# Side-chain substitutions in a minibinder against a DUF960 protein

The target is a DUF960 domain-containing protein from Bacillota: MFREMMTMFTGDKYCTPGIRSRIPVYLQNILWYMIETMVVPHKDDLQVFQLEGVYEAGKWKQKIVHSQAQSDYSQSYAICTKSIFTCKIFVIDDRTHCTMLLAEEY

The starting binder has 74 residues: MIEIDIDADNMSDAEILKEFIKRHSKQMGGSFSESAIKFLKFLLSTGDDDTGPNIKDIDEEQFKRIREKLRRKL

A model of the two together, with the target as the first chain:
Amino acid sequence: MFREMMTMFTGDKYCTPGIRSRIPVYLQNILWYMIETMVVPHKDDLQVFQLEGVYEAGKWKQKIVHSQAQSDYSQSYAICTKSIFTCKIFVIDDRTHCTMLLAEEY
Amino acid sequence: MIEIDIDADNMSDAEILKEFIKRHSKQMGGSFSESAIKFLKFLLSTGDDDTGPNIKDIDEEQFKRIREKLRRKL
């Protein structure tokens, strides 16, 4: 219990070729920031992000939905932009490595 | 759903990230949380260039292990 509370997502950060080629760095960094700042009793070792565009009040927005695989945690954010990225992203912790990848890559 | 009203089309990546963190920390009850300040300091320590934080490329062996872990979880 104490070990898990202290050790999630503390290792070196990695990304896959899919992430590096398709997802702009600012969005990658927002996802890492969302994990860093999430307030939960226990971080699951798998974090899930859904990126999609929404059109609302005459504006395009990049929506980001953050959830954990084994809980009801869910937080959503939106940024006004016409540069829309649509994909599902996993970030997974294996104790020494934190890896961001496209869901289609597993 | 928390909307962060950032108009990103005319902003650099560093500007977008900084503004996102600023607005997120205000919504969480302050100007900046300790986590947000830590992350901002990390970004500033790597400069304001296109490389961003030091994110490493995964190798084939690690990718295989991550896929296996995901298959078991999902």

The binder wraps around several target surfaces. Its N-terminal strand and loop pair with the backbone of target S76, A78 and C80, and helix 1 lies against target Y26, I30, Y33 and Y77. Helix 2 also reaches target Y33, and the next loop follows target K13 to C15. Helix 3 covers a hydrophobic patch of target L46, F90, I92, L101 and Y106, bordered by aspartates.

All structures, and all judgments of whether binding rises, falls or holds, are computed rather than measured. Each round modifies the parent sequence, the best design so far. Residues belong to the binder unless labelled as the target's.

## Round 1: F20W/L74M

Carrying F20W/L74M, the binder is predicted to be weaker than the parent sequence. In helix 1, F20 nestles among target I30, Y33, Y77 and I79; tryptophan keeps these neighbours and adds target M34. At the C-terminus, methionine retains target F90 and Y106 but loses target L46. Either the bulkier ring or the loss of leucine's branched shape could be responsible, and neither substitution is kept.

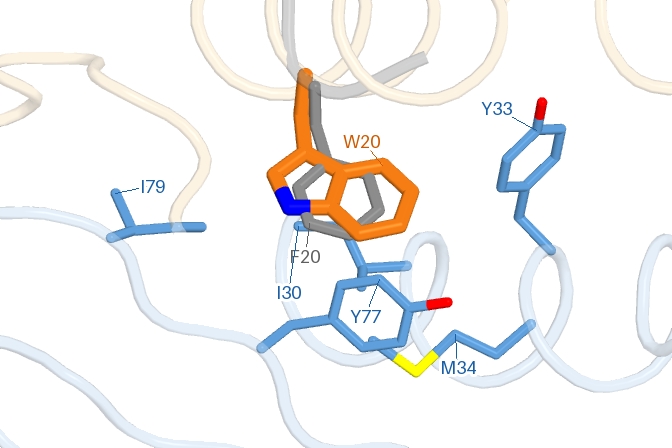
F20W beside target I30, Y33, M34, Y77 and I79, with the old side chain gray, the new one orange and target residues blue. These views use one predicted model apiece and draw its polar contacts as dashes; some don't hold up in repeat predictions, and the text doesn't count them.

## Round 2: I16M/I21L/F39Y

I16M/I21L/F39Y, when placed in the parent sequence, shifts predicted binding unfavorably. In helix 1, M16 still meets target Y26 and L21 still meets target Y33. In helix 2, Y39 gains a hydrogen bond to target E36 and packing against target N29. However, D9 stops packing against target T81 and L17 leaves target I30, losses that may outweigh the gains. The parent sequence stands.

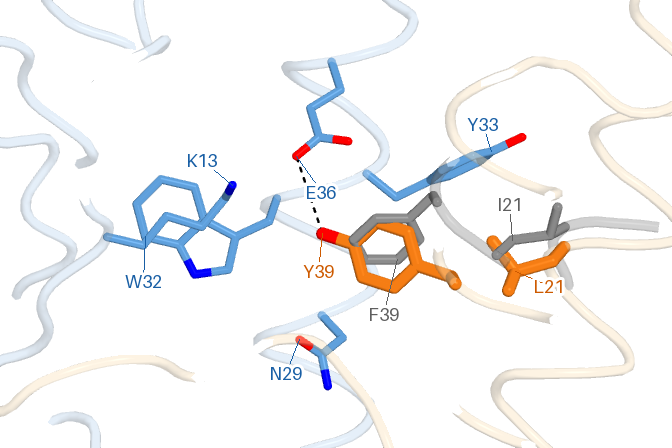
F39Y and I21L near target N29, W32, Y33 and E36.

## Round 3: K56F/K69L/L74Y

K56F/K69L/L74Y seems to diminish computed affinity and is dropped. Loop residue K56 gives up its salt bridge to target D12. In helix 3, replacing K69 removes a salt bridge to target D45 and a hydrogen bond to the backbone of target D93, neither of which leucine can form. Y74 keeps only target L46, so both polar and hydrophobic losses may contribute.

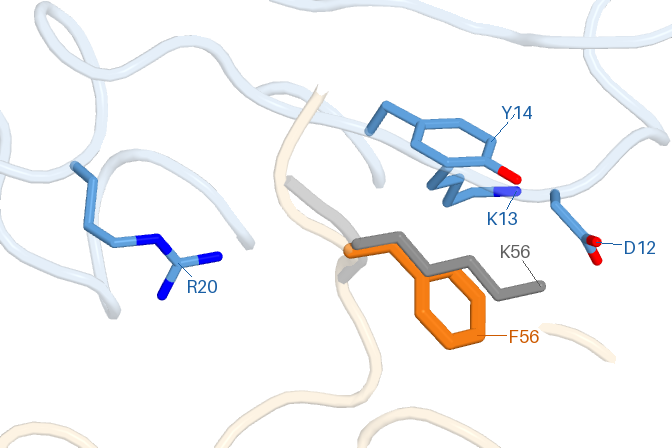
K56F beside target D12, K13 and Y14.

## Round 4: D5E/L70F

Predicted affinity after D5E/L70F is reduced. Loop residue D5 has no stable partner, whereas the longer glutamate forms a salt bridge with target K59. L70 sits centrally on the hydrophobic patch; phenylalanine loses target L46, F90 and L101 while reaching target D45 at the rim. The rigid ring probably fits less well, although it is not tested alone. Both substitutions are discarded.

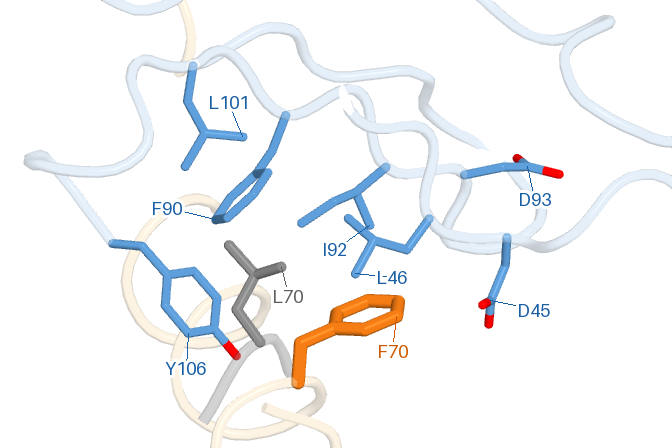
L70F among target D45, L46, F90, I92, L101 and Y106.

## Round 5: S25Q/D57L

Assessed for binding to the target, the S25Q/D57L variant is predicted to bind more strongly than the parent sequence. In helix 1, S25 only grazes target Y33, but glutamine is long enough to hydrogen-bond to it. In the loop, D57 trades its salt bridge with target R20 for leucine packing against target P17 and R20. F42 also gains contact with target K13. Either substitution may supply the benefit, and both enter the parent sequence.

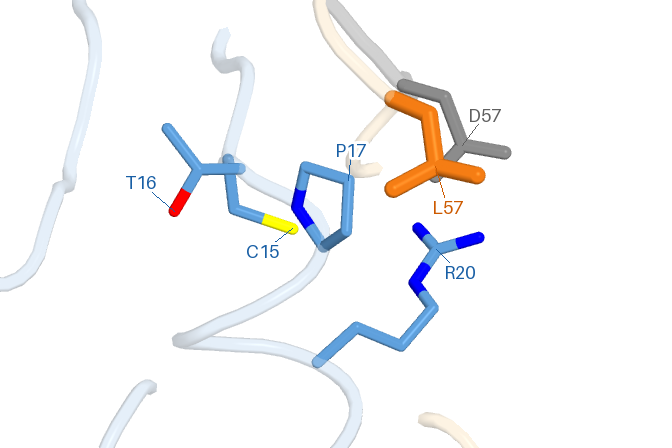
D57L beside target P17 and R20.

## Round 6: S35Y/Q62F/F63H

S35Y/Q62F/F63H is strongly unfavorable for predicted binding. The small S35 fits against target E36 and T37, while tyrosine scarcely reaches the former. Its helix 2 neighbours K38, F39 and F42 also lose interactions, suggesting that this helix is disturbed. In helix 3, F62 cannot reproduce glutamine's hydrogen bond to target H97, and H63 loses target E105. None is retained.

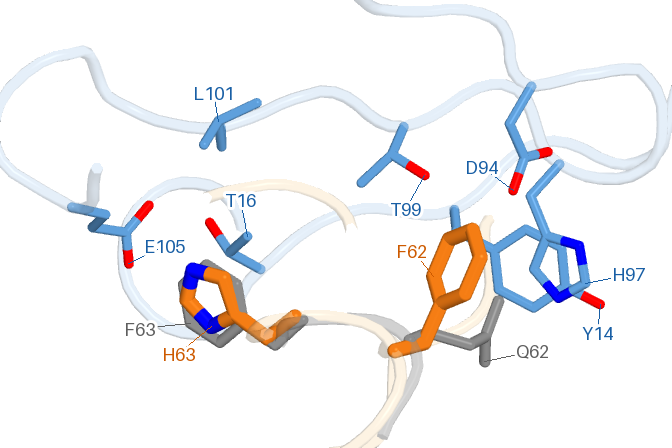
Q62F and F63H near target T16, H97 and E105.

## Round 7: K18R/H24D/I55V

Carrying K18R/H24D/I55V, the binder is expected to be stronger than the parent sequence. In helix 1, position 18 has no lasting target contact before or after, and D24 preserves histidine's hydrogen bonds to target Y33 and Y77. The smaller V55 stays against target K13, Y14 and C15 but loses target W32. Apart from added packing by M1 against target Y77 and A78, the contacts offer little explanation. All three substitutions are carried forward.

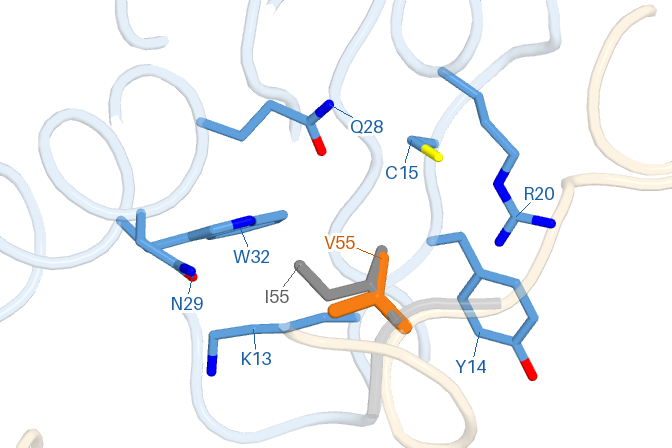
I55V beside target K13, Y14, C15 and W32.

## Round 8: F39H/T51N/K56F

F39H/T51N/K56F, introduced into the new parent sequence, shifts modelled binding unfavorably. F39 spans target N29, W32, Y33 and E36, whereas the smaller, more polar histidine keeps only the last. K38 also loses its salt bridge to target E36. Loop position 51 stays marginal and F56 preserves its backbone hydrogen bonds, so helix 2 is the likeliest source of the decline. The variant is set aside.

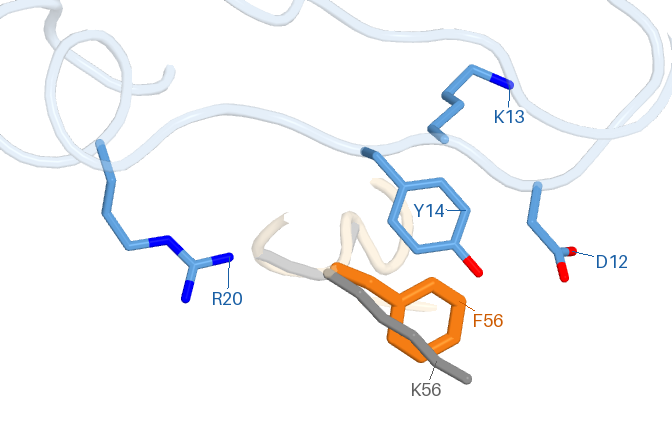
K56F near target D12, K13, Y14 and R20.

## Round 9: D9E/F63W

D9E/F63W appears to lower predicted affinity and is not adopted. Loop residue D9 hydrogen-bonds to target T81 and the backbone of target K82. Glutamate has the same charge but loses both bonds, suggesting that length matters here. W63 adds contact with target L101, but I66 and L70 lose theirs, so the larger ring may merely displace its neighbours.

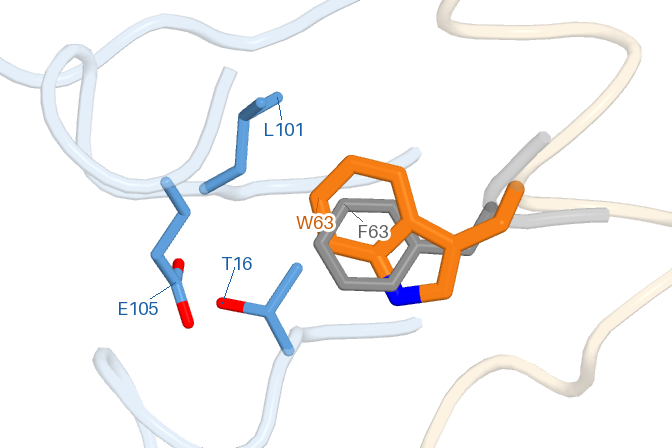
F63W beside target T16, L101 and E105.

## Round 10: M1F/L17T/K38N

Computed affinity after M1F/L17T/K38N is essentially unchanged. At the N-terminus, F1 keeps target K63, S76 and A78 but loses target Y77, while T17 in helix 1 still meets target N29. Neutral N38 forfeits the salt bridge to target E36, perhaps offset by a new hydrogen bond from D13 to the backbone of target V25. The parent sequence is retained.

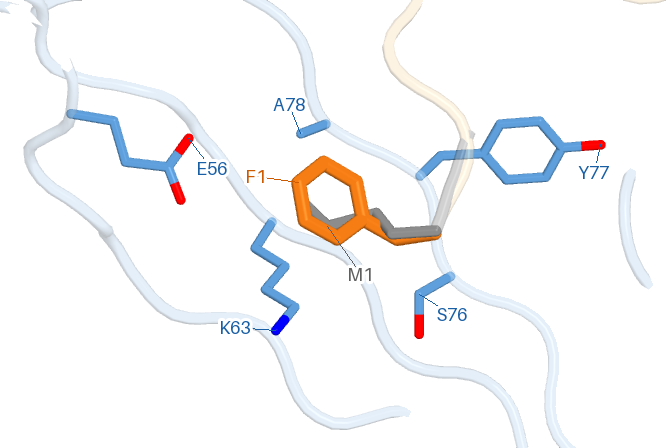
M1F near target K63, S76, Y77 and A78.

## Round 11: I4L/D7Y/V55N

The I4L/D7Y/V55N variant is predicted to bind about as strongly as the parent sequence. L4 maintains strand pairing with target A78 but loses target I79. Loop position 7, previously peripheral, now hydrogen-bonds to target K59, and N55 adds hydrogen bonds to target Q28 and W32. Polar groups must shed water to form such bonds, which may explain the lack of net gain. These substitutions are not kept.

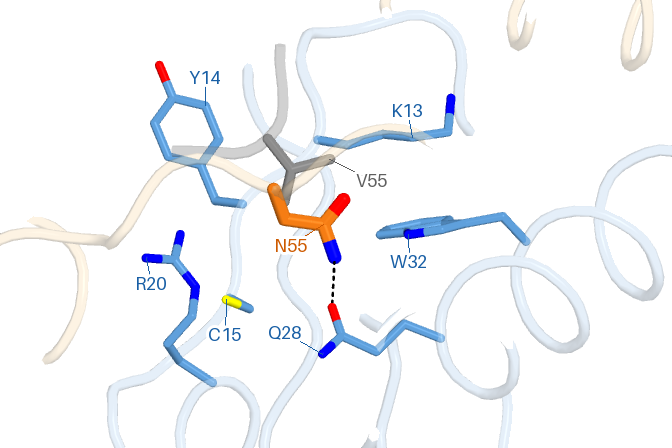
V55N beside target K13, Y14, C15, Q28 and W32.

## Round 12: A36M/L74R

A36M/L74R is highly unfavorable for modelled binding and is discarded. In helix 2, methionine rests against target Y33 and T37, which alanine hardly reaches, but S35 and K38 lose packing. R74 has no persistent target contact, abandoning leucine's place against target L46, F90 and Y106. A charged side chain is a poor match for that surface, though crowding at helix 2 may contribute.

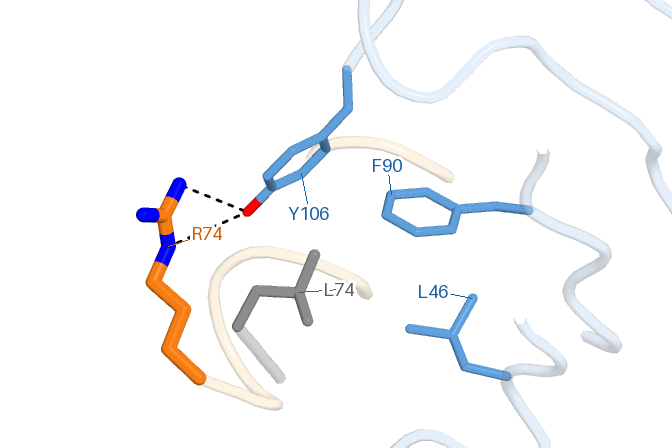
L74R with target L46, F90 and Y106.

## Round 13: S35P/F63W

Carrying S35P/F63W, the binder is predicted to be little different from the parent sequence, which stays in place. Compact proline preserves serine's contacts with target E36 and T37. W63 again gains target L101 as I66 loses it, but this time L70 keeps its hold. The comparison points toward D9E as the liability in round 9, although F63W is never tested alone.

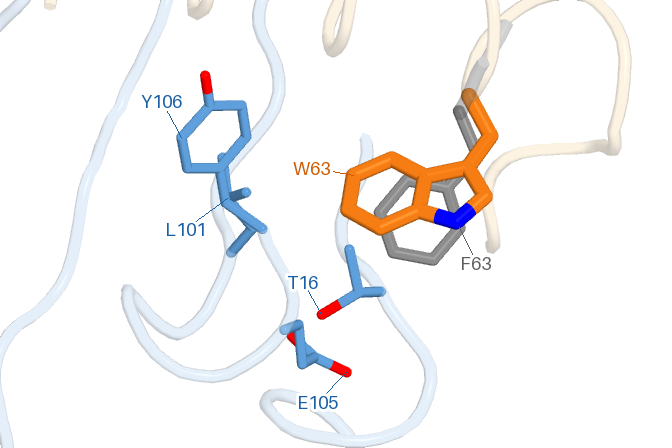
F63W near target T16, L101, E105 and Y106.

## Round 14: K56V/L74Y

K56V/L74Y, when placed in the parent sequence, sharply lowers predicted binding. V56 keeps the backbone hydrogen bonds and the contact with target Y14. Y74 leaves target F90 and Y106 for target D45, A69 and Q70, and hydrogen-bonds to that aspartate while K69 loses its salt bridge there. The visible disruption centres on the tyrosine, though a cost from valine cannot be excluded. Neither is kept.

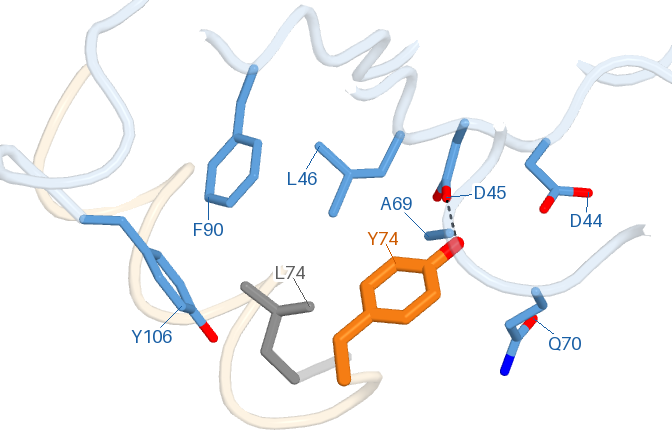
L74Y among target D45, L46, A69, Q70, F90 and Y106.

## Round 15: K69Y/R71L/L74F

K69Y/R71L/L74F seems to diminish computed affinity greatly and is dropped. Y69 replaces the salt bridge to target D45 with a hydrogen bond and loses the backbone of target D93. L71 still meets target Y106, but F74 loses target F90. Nearby, K73 loses its salt bridge to target D44 and L70 leaves target L101. Helix 3 apparently suffers in both charge pairing and fit.

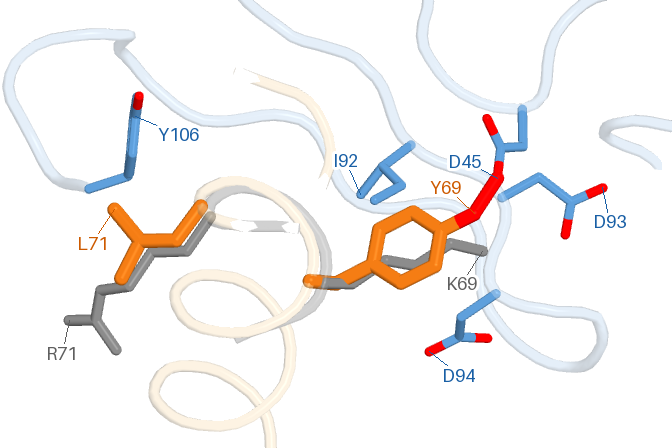
K69Y and R71L near target D45, I92, D93 and Y106.

## Round 16: K38T/T51S/R65H

Predicted affinity after K38T/T51S/R65H is about the same. T38 still touches target E36 without the salt bridge, and H65 in helix 3 gives up arginine's salt bridge to target D94. S51 loses only glancing contacts. These ion pairs seem to contribute little, as is common where water competes for the charges. The parent sequence remains.

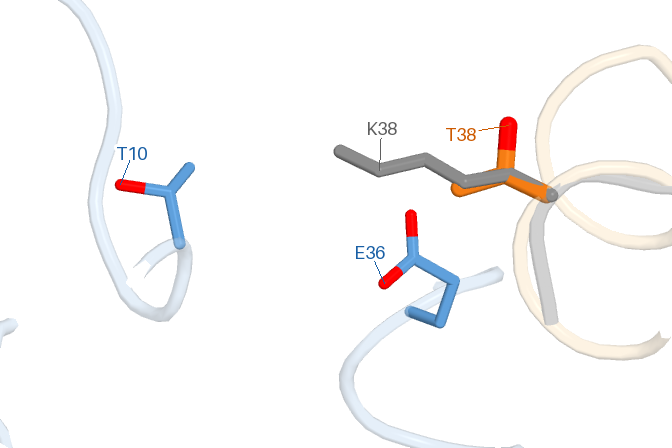
K38T near target T10 and E36.

## Round 17: I16H/L57M

The I16H/L57M variant is expected to bind less strongly than the parent sequence and is not adopted. M57 adds target T16 to leucine's contacts. H16 keeps target Y26 and hydrogen-bonds to the backbone of target C80, but I6 and A8 lose their backbone bonds to that residue while I4 gains one. This rearranged pairing may cost more than the new contacts return.

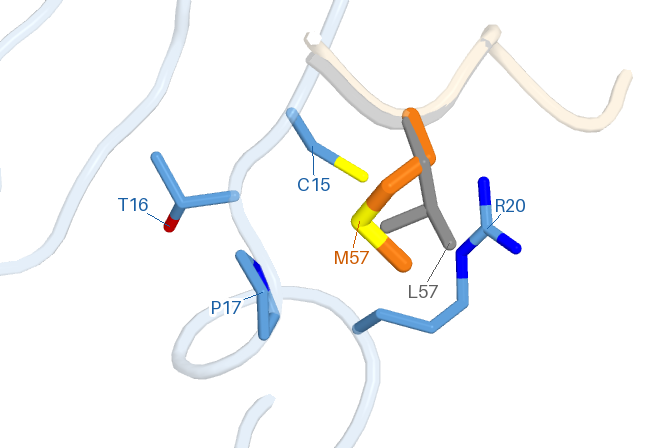
L57M beside target T16, P17 and R20.

## The resulting design

The best design carries K18R/H24D/S25Q/I55V/D57L, from rounds 5 and 7. It is predicted to bind far better than the starting binder, and its interface is modelled with confidence.

Its sequence is: MIEIDIDADNMSDAEILREFIKRDQKQMGGSFSESAIKFLKFLLSTGDDDTGPNVKLIDEEQFKRIREKLRRKL

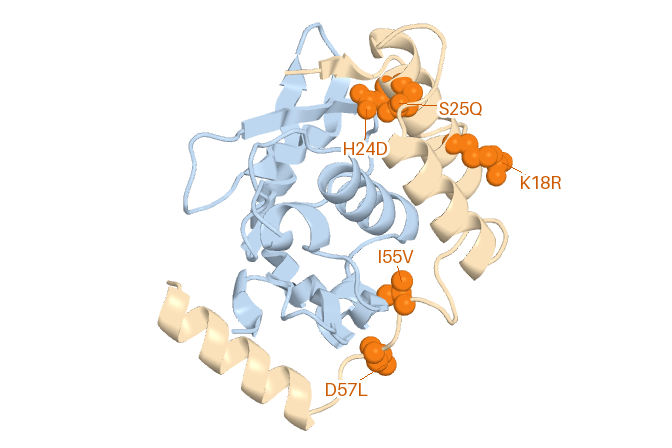
The whole complex, with the target pale blue, the binder pale orange and side chains that differ from the start as orange spheres.

## What this target wants from a binder

Because substitutions are tested in groups, preferences at single positions are inferences. The predictions favor leucines at 70 and 74 against target L46, F90 and Y106, with K69 and K73 pairing with the adjacent aspartates. Every variant that replaces L74, whether with methionine, arginine or an aromatic residue, fares worse.

Around target Y33, they favor phenylalanines at 20 and 39, hydrogen-bonding side chains such as D24 and Q25, and a compact residue at 35. The following loop does well with aliphatic V55 and L57, although asparagine is tolerated at 55. Near the N-terminus, they favor the short D9 and undisturbed backbone pairing with target S76 to C80.

The salt bridges of K38 and R65 appear dispensable. The changes to avoid are added bulk or charge at positions 70 and 74, loss of lysine at 69, and new contacts that displace established backbone hydrogen bonds.